# Nanobody design against a DUF1659 domain-containing protein

Target, a DUF1659 domain-containing protein: MANSTITASVFVMNLDGGLDEKGEQILLAKSFRNIKPAASYDGLLAVAQQLAPLQKHALLSIERNDTAEITG

Starting nanobody, numbered sequentially along the chain: QVQLQESGGGLVQAGGSLRLSCAASGYDDSIKFLGWYRQAPGKEREFVAAILTGGLINYADSVKGRFTISRDNAKNTVYLQMNSLKPEDTAVYYCAAFPSADEYKMYWGQGTQVTVSS

This is the structural model for those sequences.
Amino acid sequence: MANSTITASVFVMNLDGGLDEKGEQILLAKSFRNIKPAASYDGLLAVAQQLAPLQKHALLSIERNDTAEITG
Amino acid sequence: QVQLQESGGGLVQAGGSLRLSCAASGYDDSIKFLGWYRQAPGKEREFVAAILTGGLINYADSVKGRFTISRDNAKNTVYLQMNSLKPEDTAVYYCAAFPSADEYKMYWGQGTQVTVSS
Repeated sequence: MANSTITASVFVMNLDGGLDEKGEQILLAKSFRNIKPAASYDGLLAVAQQLAPLQKHALLSIERNDTAEITG
Repeated sequence: QVQLQESGGGLVQAGGSLRLSCAASGYDDSIKFLGWYRQAPGKEREFVAAILTGGLINYADSVKGRFTISRDNAKNTVYLQMNSLKPEDTAVYYCAAFPSADEYKMYWGQGTQVTVSS
């Protein structure tokens, strides 16, 4: 029987890096590795709320990237 | 296609108030950022305020305590209540949306002029 286990979770804040010389949007990704797989989405949102005012760049979005290992 | 339409700009004396509105249309359900930037003559466009998915609200330091952003989800409209206006707030105010991460592209309205006289 196959199982899935999350082995890594990365929290990412995408910040507004302004416009490049062509007028295209630059995204600045700030990644936070080593978050616990069980971390709640409400908790991650609360962290983003506390960190966003400290950033020099506007926060555009947040996301969570999980890596899972499949074993049998 | 995302379309943003601003309204509510105008001329106001220092200390006064204005309320900007931005109606968003043509987007899918994944608008991640909806808010306001402004650009004064000869200056770079700068962030003012936004509401992100999940209700996170962010303000530029220069407007905290004076400006309030809110959203009417039923109308897909974001509002910027601007109080205690200063001549330094004079700018074209642009509604901005970051609706899709797969394009990594900000969408812009055409802008509404706000002029604060002393």

All structures and outcomes here are computed predictions of binding, not measurements.

## CDR1 and the CDR2 helix contact

Round 1 mutated the nanobody's lysine 32 to isoleucine and phenylalanine 33 to histidine, both in CDR1, and ranked worse than the start. Neither design could be placed reliably on the target, so no contacts explained the difference. The start remained the lead.

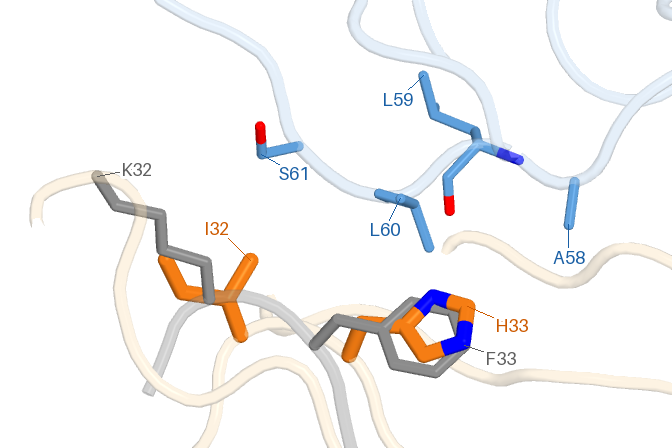
Lysine 32 to isoleucine and phenylalanine 33 to histidine by target Ala58 to Ser61, with old side chains gray, new ones orange and target residues blue. In every panel, a dashed line is a polar contact in that particular model; some don't hold up in repeat predictions, and the text doesn't count them.

Round 2 changed phenylalanine 33 to serine and, in CDR2, leucine 56 to isoleucine. The modelled interface improved greatly, and this became the current lead. A definite pose emerged, with Ser33 lying against target Leu60 and hydrogen bonding to the backbone of target Leu59, while Ile56 rested on the target's helix at Leu45 and Gln49. Removing a bulky ring may have let CDR1 approach, though neither mutation was tested alone.

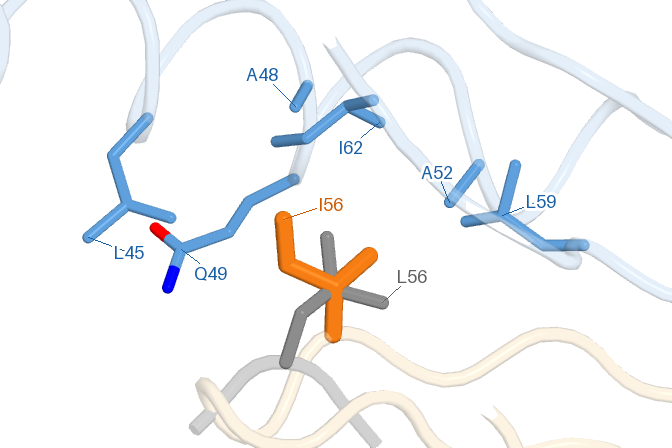
Leucine 56 to isoleucine, with target Leu45, Ala48, Gln49 and Ala52.

Round 3, isoleucine 56 to valine with lysine 105 to leucine in CDR3, ranked far worse and gave no dependable pose. Valine is a carbon shorter and may have reached the helix less well. Lys105 had only grazed target Gln25, but a contribution from its lost charge could not be excluded.

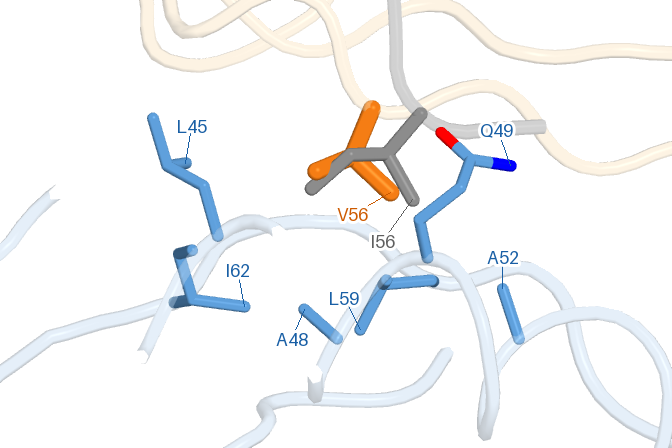
Isoleucine 56 to valine, with target Leu45, Ala48, Gln49 and Ala52.

## The target's loop and strand around Leu60

In round 4, leucine 52 went to tryptophan, asparagine 58 to leucine and phenylalanine 98 to valine. The set was predicted to impair binding severely, and the pose became uncertain. Leu52 of CDR2 had lain along target Leu59 to Ile62, and Phe98 of CDR3 had covered target Leu27 and Leu60. Asn58 of CDR2 had touched target Ala52 and hydrogen bonded to the target backbone at Gln55, His57 and Leu59, which a leucine side chain cannot do.

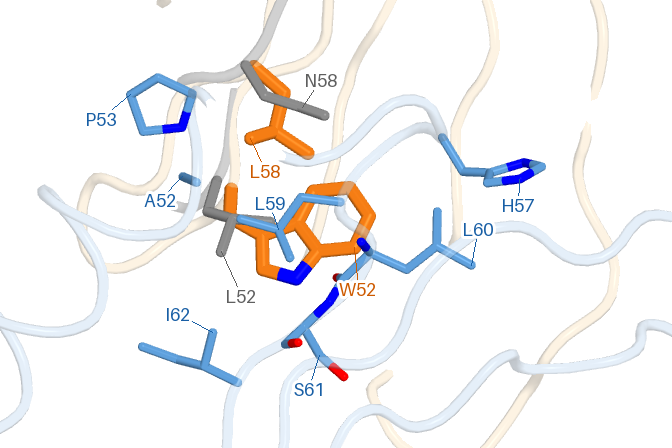
Asparagine 58 to leucine and leucine 52 to tryptophan, laid onto the earlier pose by target Ala52, His57 and Leu59 to Ile62.

Round 5 combined alanine 50 to serine, tyrosine 59 to histidine and phenylalanine 98 to isoleucine, and ranked far worse, with no reliable placement. In the lead, CDR2's Ala50 met target Ala58, whereas Tyr59 only brushed target Gln55. Isoleucine kept position 98 hydrophobic, but perhaps could not span the target's leucines as a flat ring did.

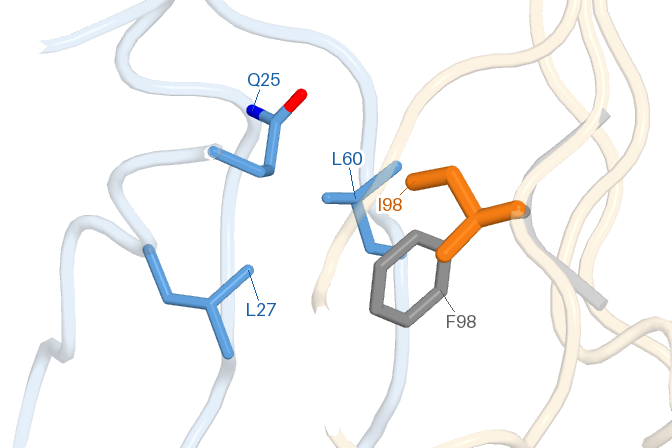
Phenylalanine 98 to isoleucine, laid onto the earlier pose by target Gln25, Leu27 and Leu60.

Lysine 32 to threonine and leucine 52 to serine, in round 6, were expected to reduce affinity sharply. The model no longer settled on a pose. Lys32 had leaned on target Ser61, and a small polar serine at 52 probably left the hydrophobic stretch around target Leu60 poorly covered.

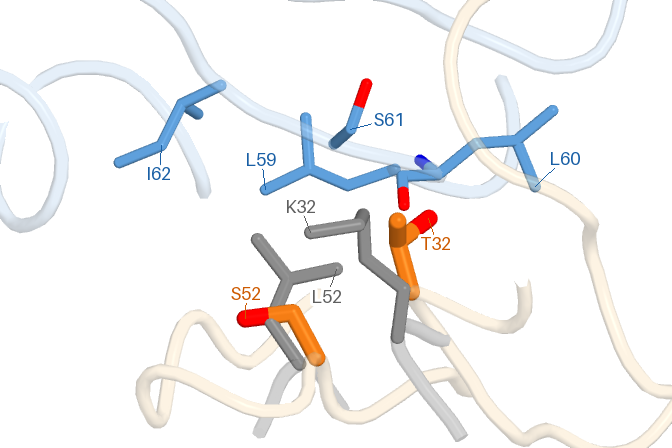
Leucine 52 to serine and lysine 32 to threonine, laid onto the earlier pose by target Leu59 to Ile62.

Round 7 changed asparagine 58 to glutamine and, in CDR3, tyrosine 104 to lysine and methionine 106 to arginine. It ranked worse. Gln58 kept the backbone hydrogen bonds, Lys104 bonded backbone to backbone with target Gln25, and Arg106 formed a salt bridge with target Asp16. However, Tyr104's contact with target Leu27 and Met106's with Leu60 were gone, as were Ser33's hydrogen bond and the contacts of Phe47 and Ala50 with the target's loop. The polar gains apparently did not make up for these losses.

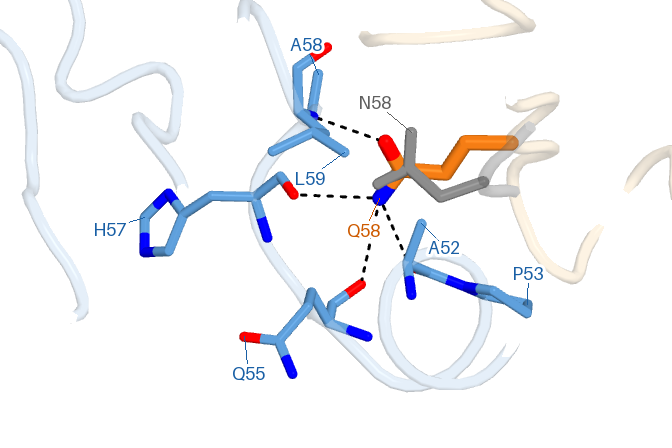
Asparagine 58 to glutamine, with target Ala52, Gln55 and His57 to Leu59.

With leucine 52 to isoleucine and isoleucine 56 to leucine in round 8, the modelled interface deteriorated. Leu56 touched more of the target, adding Ala48 and Leu59, but Ile52 no longer reached Ser61 or Ile62. Ser33, Phe47 and Ala50 lost the same contacts as in round 7, suggesting that even swapping isomers could disturb the nanobody's seating.

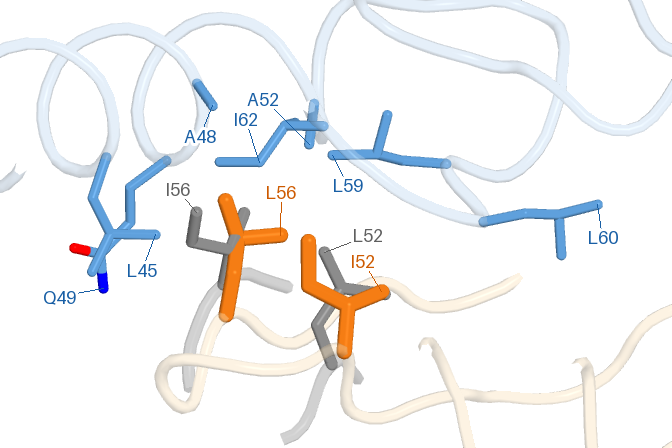
Isoleucine 56 to leucine and leucine 52 to isoleucine, with target Leu45, Gln49, Leu59, Leu60 and Ile62.

Round 9 took phenylalanine 98 to tyrosine and tyrosine 104 to aspartate, and was expected to hurt badly. No trustworthy pose remained. Both original rings had lain against target Leu27, a nonpolar surface that plausibly suited neither an added hydroxyl nor a negative charge.

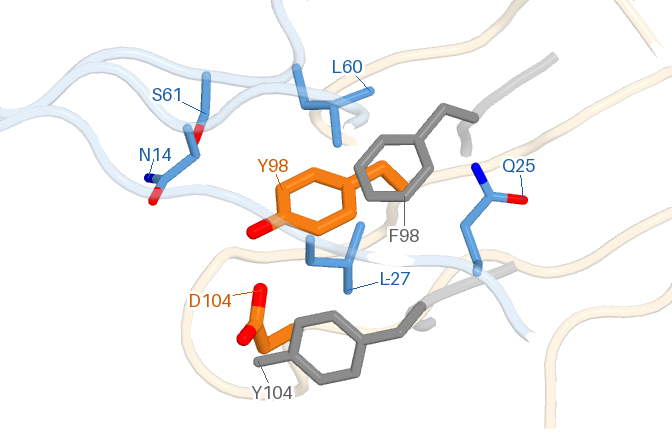
Phenylalanine 98 to tyrosine and tyrosine 104 to aspartate, with target Gln25, Leu27 and Leu60.

## CDR2 between helix and strand

Round 10 mutated lysine 32 to arginine and, in CDR2, glycine 54 to valine. It ranked better and became the current lead. Arg32 kept the contact with target Ser61. Where glycine had made no lasting contact, Val54 reached target Leu45, and Ile56 added target Ala48. Broader hydrophobic cover of the helix was a likely reason, although the arginine may have contributed.

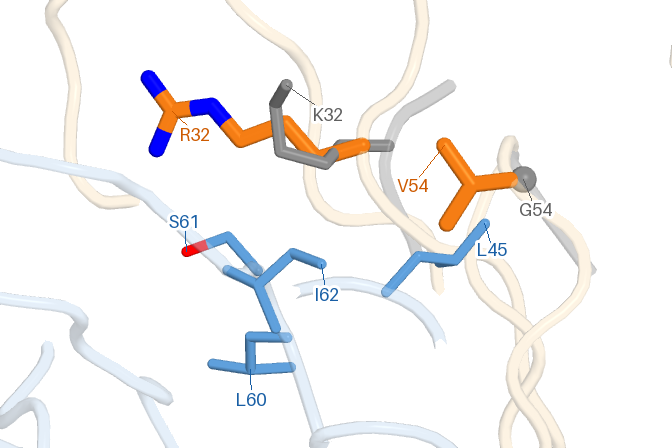
Lysine 32 to arginine and glycine 54 to valine, with target Leu45 and Leu60 to Ile62.

Asparagine 58 to valine and serine 100 to isoleucine, in round 11, were predicted to impair binding heavily, leaving the pose unresolved. Ser100 in CDR3 had had no regular contact, so suspicion fell more on losing the Asn58 amide that bonded to the target's backbone.

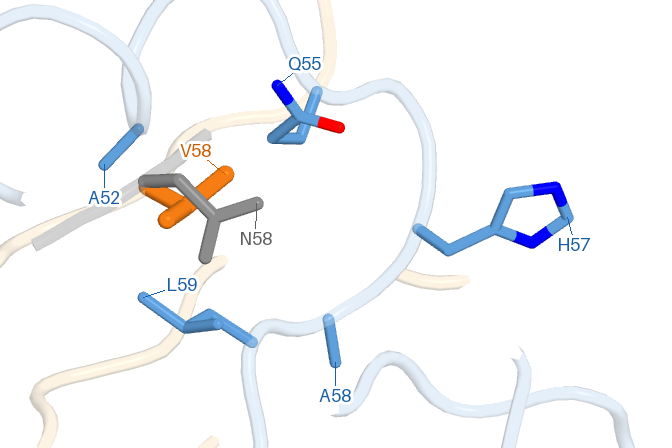
Asparagine 58 to valine, laid onto the earlier pose by target Ala52, Gln55 and His57 to Leu59.

Round 12 changed serine 33 to asparagine, valine 54 back to glycine and asparagine 58 to glutamine, and ranked far worse. The nanobody shifted. Asn33 hydrogen bonded to the backbone of target Leu60, but Gly54 only skimmed the helix, and Gln58 kept its bond to target Leu59 while losing those to Gln55 and His57. Arg32 left target Ser61, and Phe47 left target Lys56 and His57.

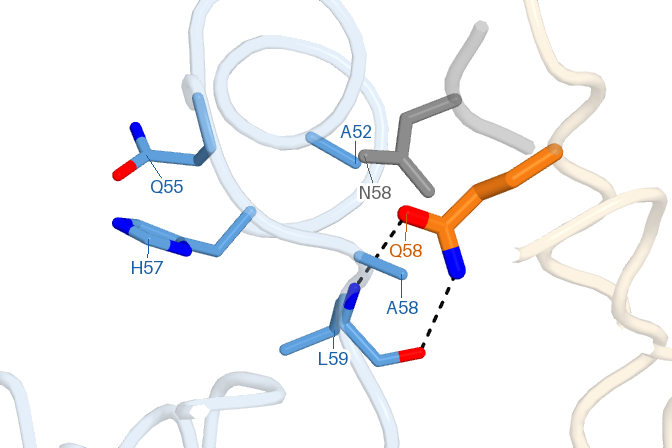
Asparagine 58 to glutamine, with target Ala52, Gln55 and His57 to Leu59.

In round 13, arginine 32 became phenylalanine and leucine 52 became arginine. The pair was expected to reduce affinity greatly, and no credible pose was found. Arg52 would have put a charge against target Leu59, Leu60 and Ile62, probably a poor match, while the residue beside target Ser61 lost its polar character.

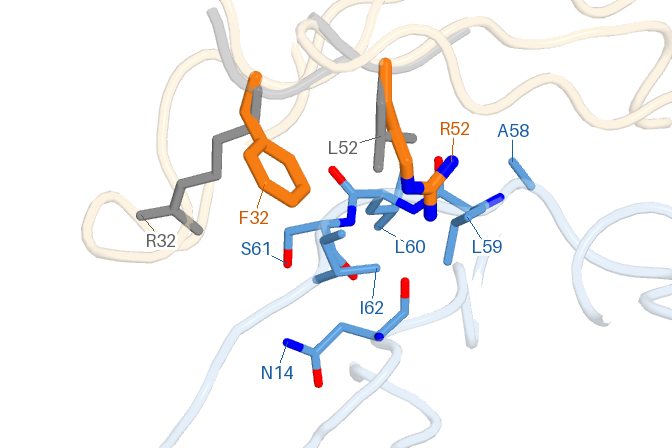
Leucine 52 to arginine and arginine 32 to phenylalanine, laid onto the earlier pose by target Ala58 to Ile62.

Round 14 paired alanine 50 to glycine with leucine 52 to isoleucine, and the modelled interface deteriorated markedly. Without its methyl group, position 50 lost target Ala58, and Ile52 again fell short of Ser61 and Ile62. Phe47 also came away from the target's loop and Asn58 from target Ala52, suggesting a wider loosening.

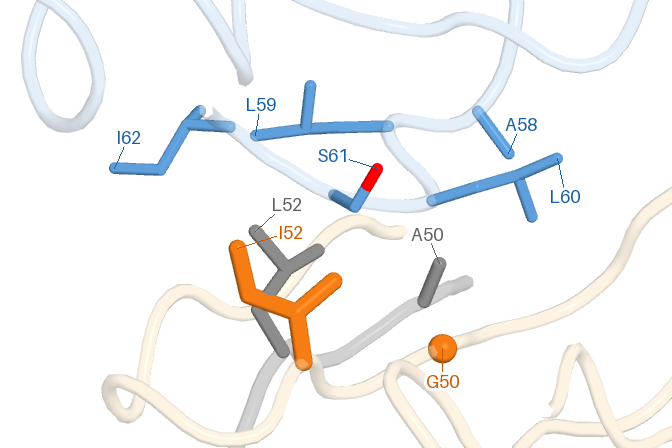
Leucine 52 to isoleucine and alanine 50 to glycine, with target Ala58 to Ile62.

Round 15, asparagine 58 to histidine with phenylalanine 98 to glutamate, ranked far worse and could not be docked with confidence. Histidine can hydrogen bond, but its ring may not have matched the backbone geometry that the amide fitted. Glutamate would have brought a charge to target Leu27 and Leu60.

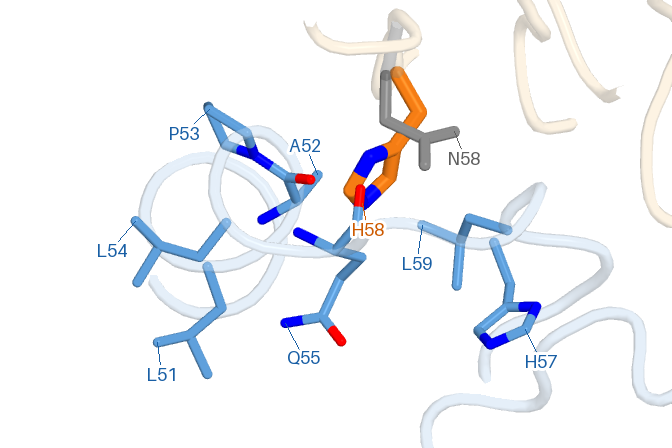
Asparagine 58 to histidine, laid onto the earlier pose by target Leu51 to Gln55, His57 and Leu59.

Leucine 52 to phenylalanine, isoleucine 56 to leucine and tyrosine 59 to tryptophan made up round 16, which was expected to hurt considerably. It produced no settled pose. Leu56 had been compatible with a pose in round 8, so the larger rings were likelier causes, particularly Phe52 against the target's strand.

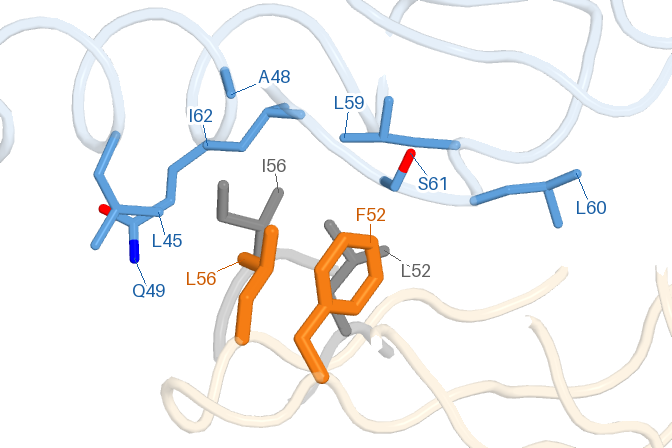
Isoleucine 56 to leucine and leucine 52 to phenylalanine, with target Leu45, Ala48, Gln49 and Leu59 to Ile62.

Round 17 changed arginine 32 to lysine, leucine 52 to proline and tyrosine 59 to glycine. It ranked far worse, with placement again uncertain. Lys32 had served in an earlier lead, whereas proline and glycine could have distorted CDR2, besides removing Leu52's reach along the target's strand.

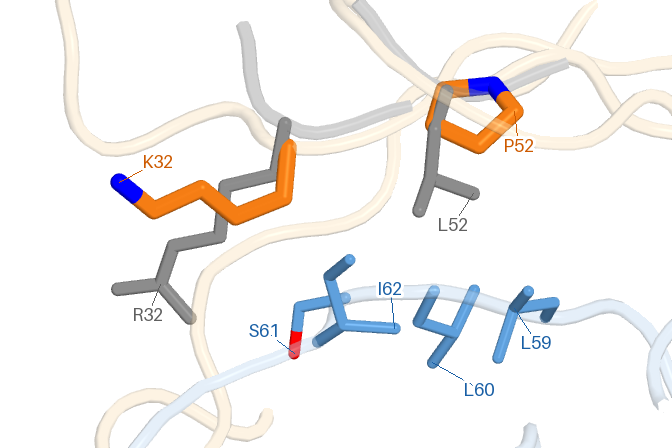
Leucine 52 to proline and arginine 32 to lysine, laid onto the earlier pose by target Leu59 to Ile62.

## CDR1, CDR3 and the target's strands

Round 18 mutated arginine 32 and alanine 50 to leucine, and was predicted to impair binding strongly. Leu32 made only glancing contact with target Leu60 and Ser61, as did Leu50 with target Ala58 to Leu60. Ser33 gained a hydrogen bond to the target's Leu60 backbone, but Phe47 lost target Lys56 and His57, and Asn58 lost target Ala52. Extra bulk at 50 may have pushed the surfaces apart.

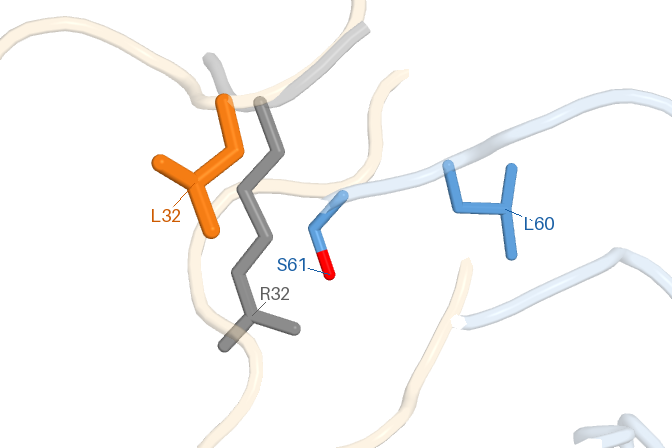
Arginine 32 to leucine, with target Leu60 and Ser61.

Round 19 changed serine 33 to asparagine, aspartate 102 to arginine and methionine 106 to tryptophan. It ranked better and became the current lead. Trp106 kept methionine's contact with target Leu60 while also lying against Gln25 and hydrogen bonding to its backbone. Asn33 bonded to the backbone of target Leu60, as in round 12, and CDR3 position 102 had no persistent contact before or after.

The pose moved, bringing framework Tyr37 onto target Asp16 and Gln25, and Glu44 onto target Leu19. Arg32 lost target Ser61, and Phe47 lost target Lys56 and His57. Tryptophan's broad ring and NH donor offered a plausible explanation for the gain, but it was not tested alone.

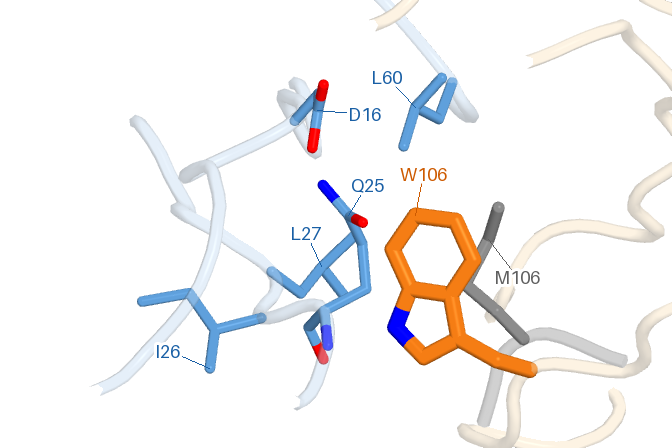
Methionine 106 to tryptophan, with the old binder laid onto the new pose by target Asp16, Gln25, Leu27 and Leu60.

## The whole interface

The round 19 design was the best overall, with a confidently modelled interface, and ranked far better than the start. It carried Arg32, Asn33, Val54, Ile56, Arg102 and Trp106.

Final sequence: QVQLQESGGGLVQAGGSLRLSCAASGYDDSIRNLGWYRQAPGKEREFVAAILTVGIINYADSVKGRFTISRDNAKNTVYLQMNSLKPEDTAVYYCAAFPSAREYKWYWGQGTQVTVSS

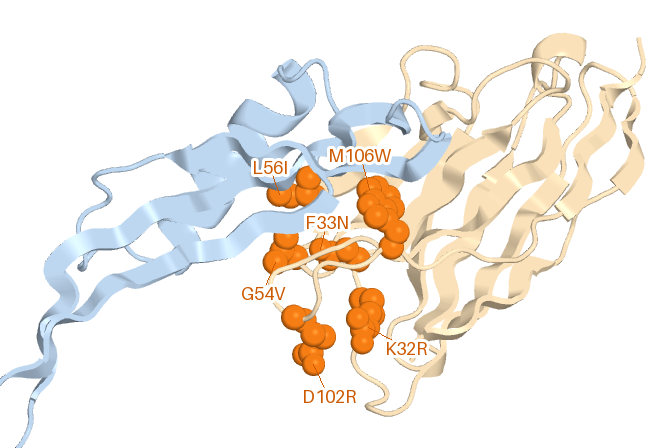
The final complex, with the target pale blue, the nanobody pale orange and side chains that differ from the start as orange spheres.

The predictions favored hydrophobic cover of two target surfaces. The helix around Leu45 took the nanobody's branched Val54 and Ile56. The patch of Leu27, Leu59 and Leu60 took its Leu52 and the aromatic Phe98, Tyr104 and Trp106.

Around these, the predictions favored well-placed hydrogen bonds: amides at nanobody positions 33 and 58 for the target backbone at Leu60 and Leu59, Trp106 and Arg45 for target Gln25, and Tyr37 for target Asp16. In CDR3, Pro99 bonded through its backbone to target Ser61, while Ala101 and Tyr104 engaged target Glu63.

The predictions argued against charges facing the target's leucines, larger or smaller residues at nanobody position 50, and replacing Leu52, Asn58 or Phe98, even with close relatives. Every variant with one of these changes ranked worse, though each also carried other mutations, so the preferences remain inferences.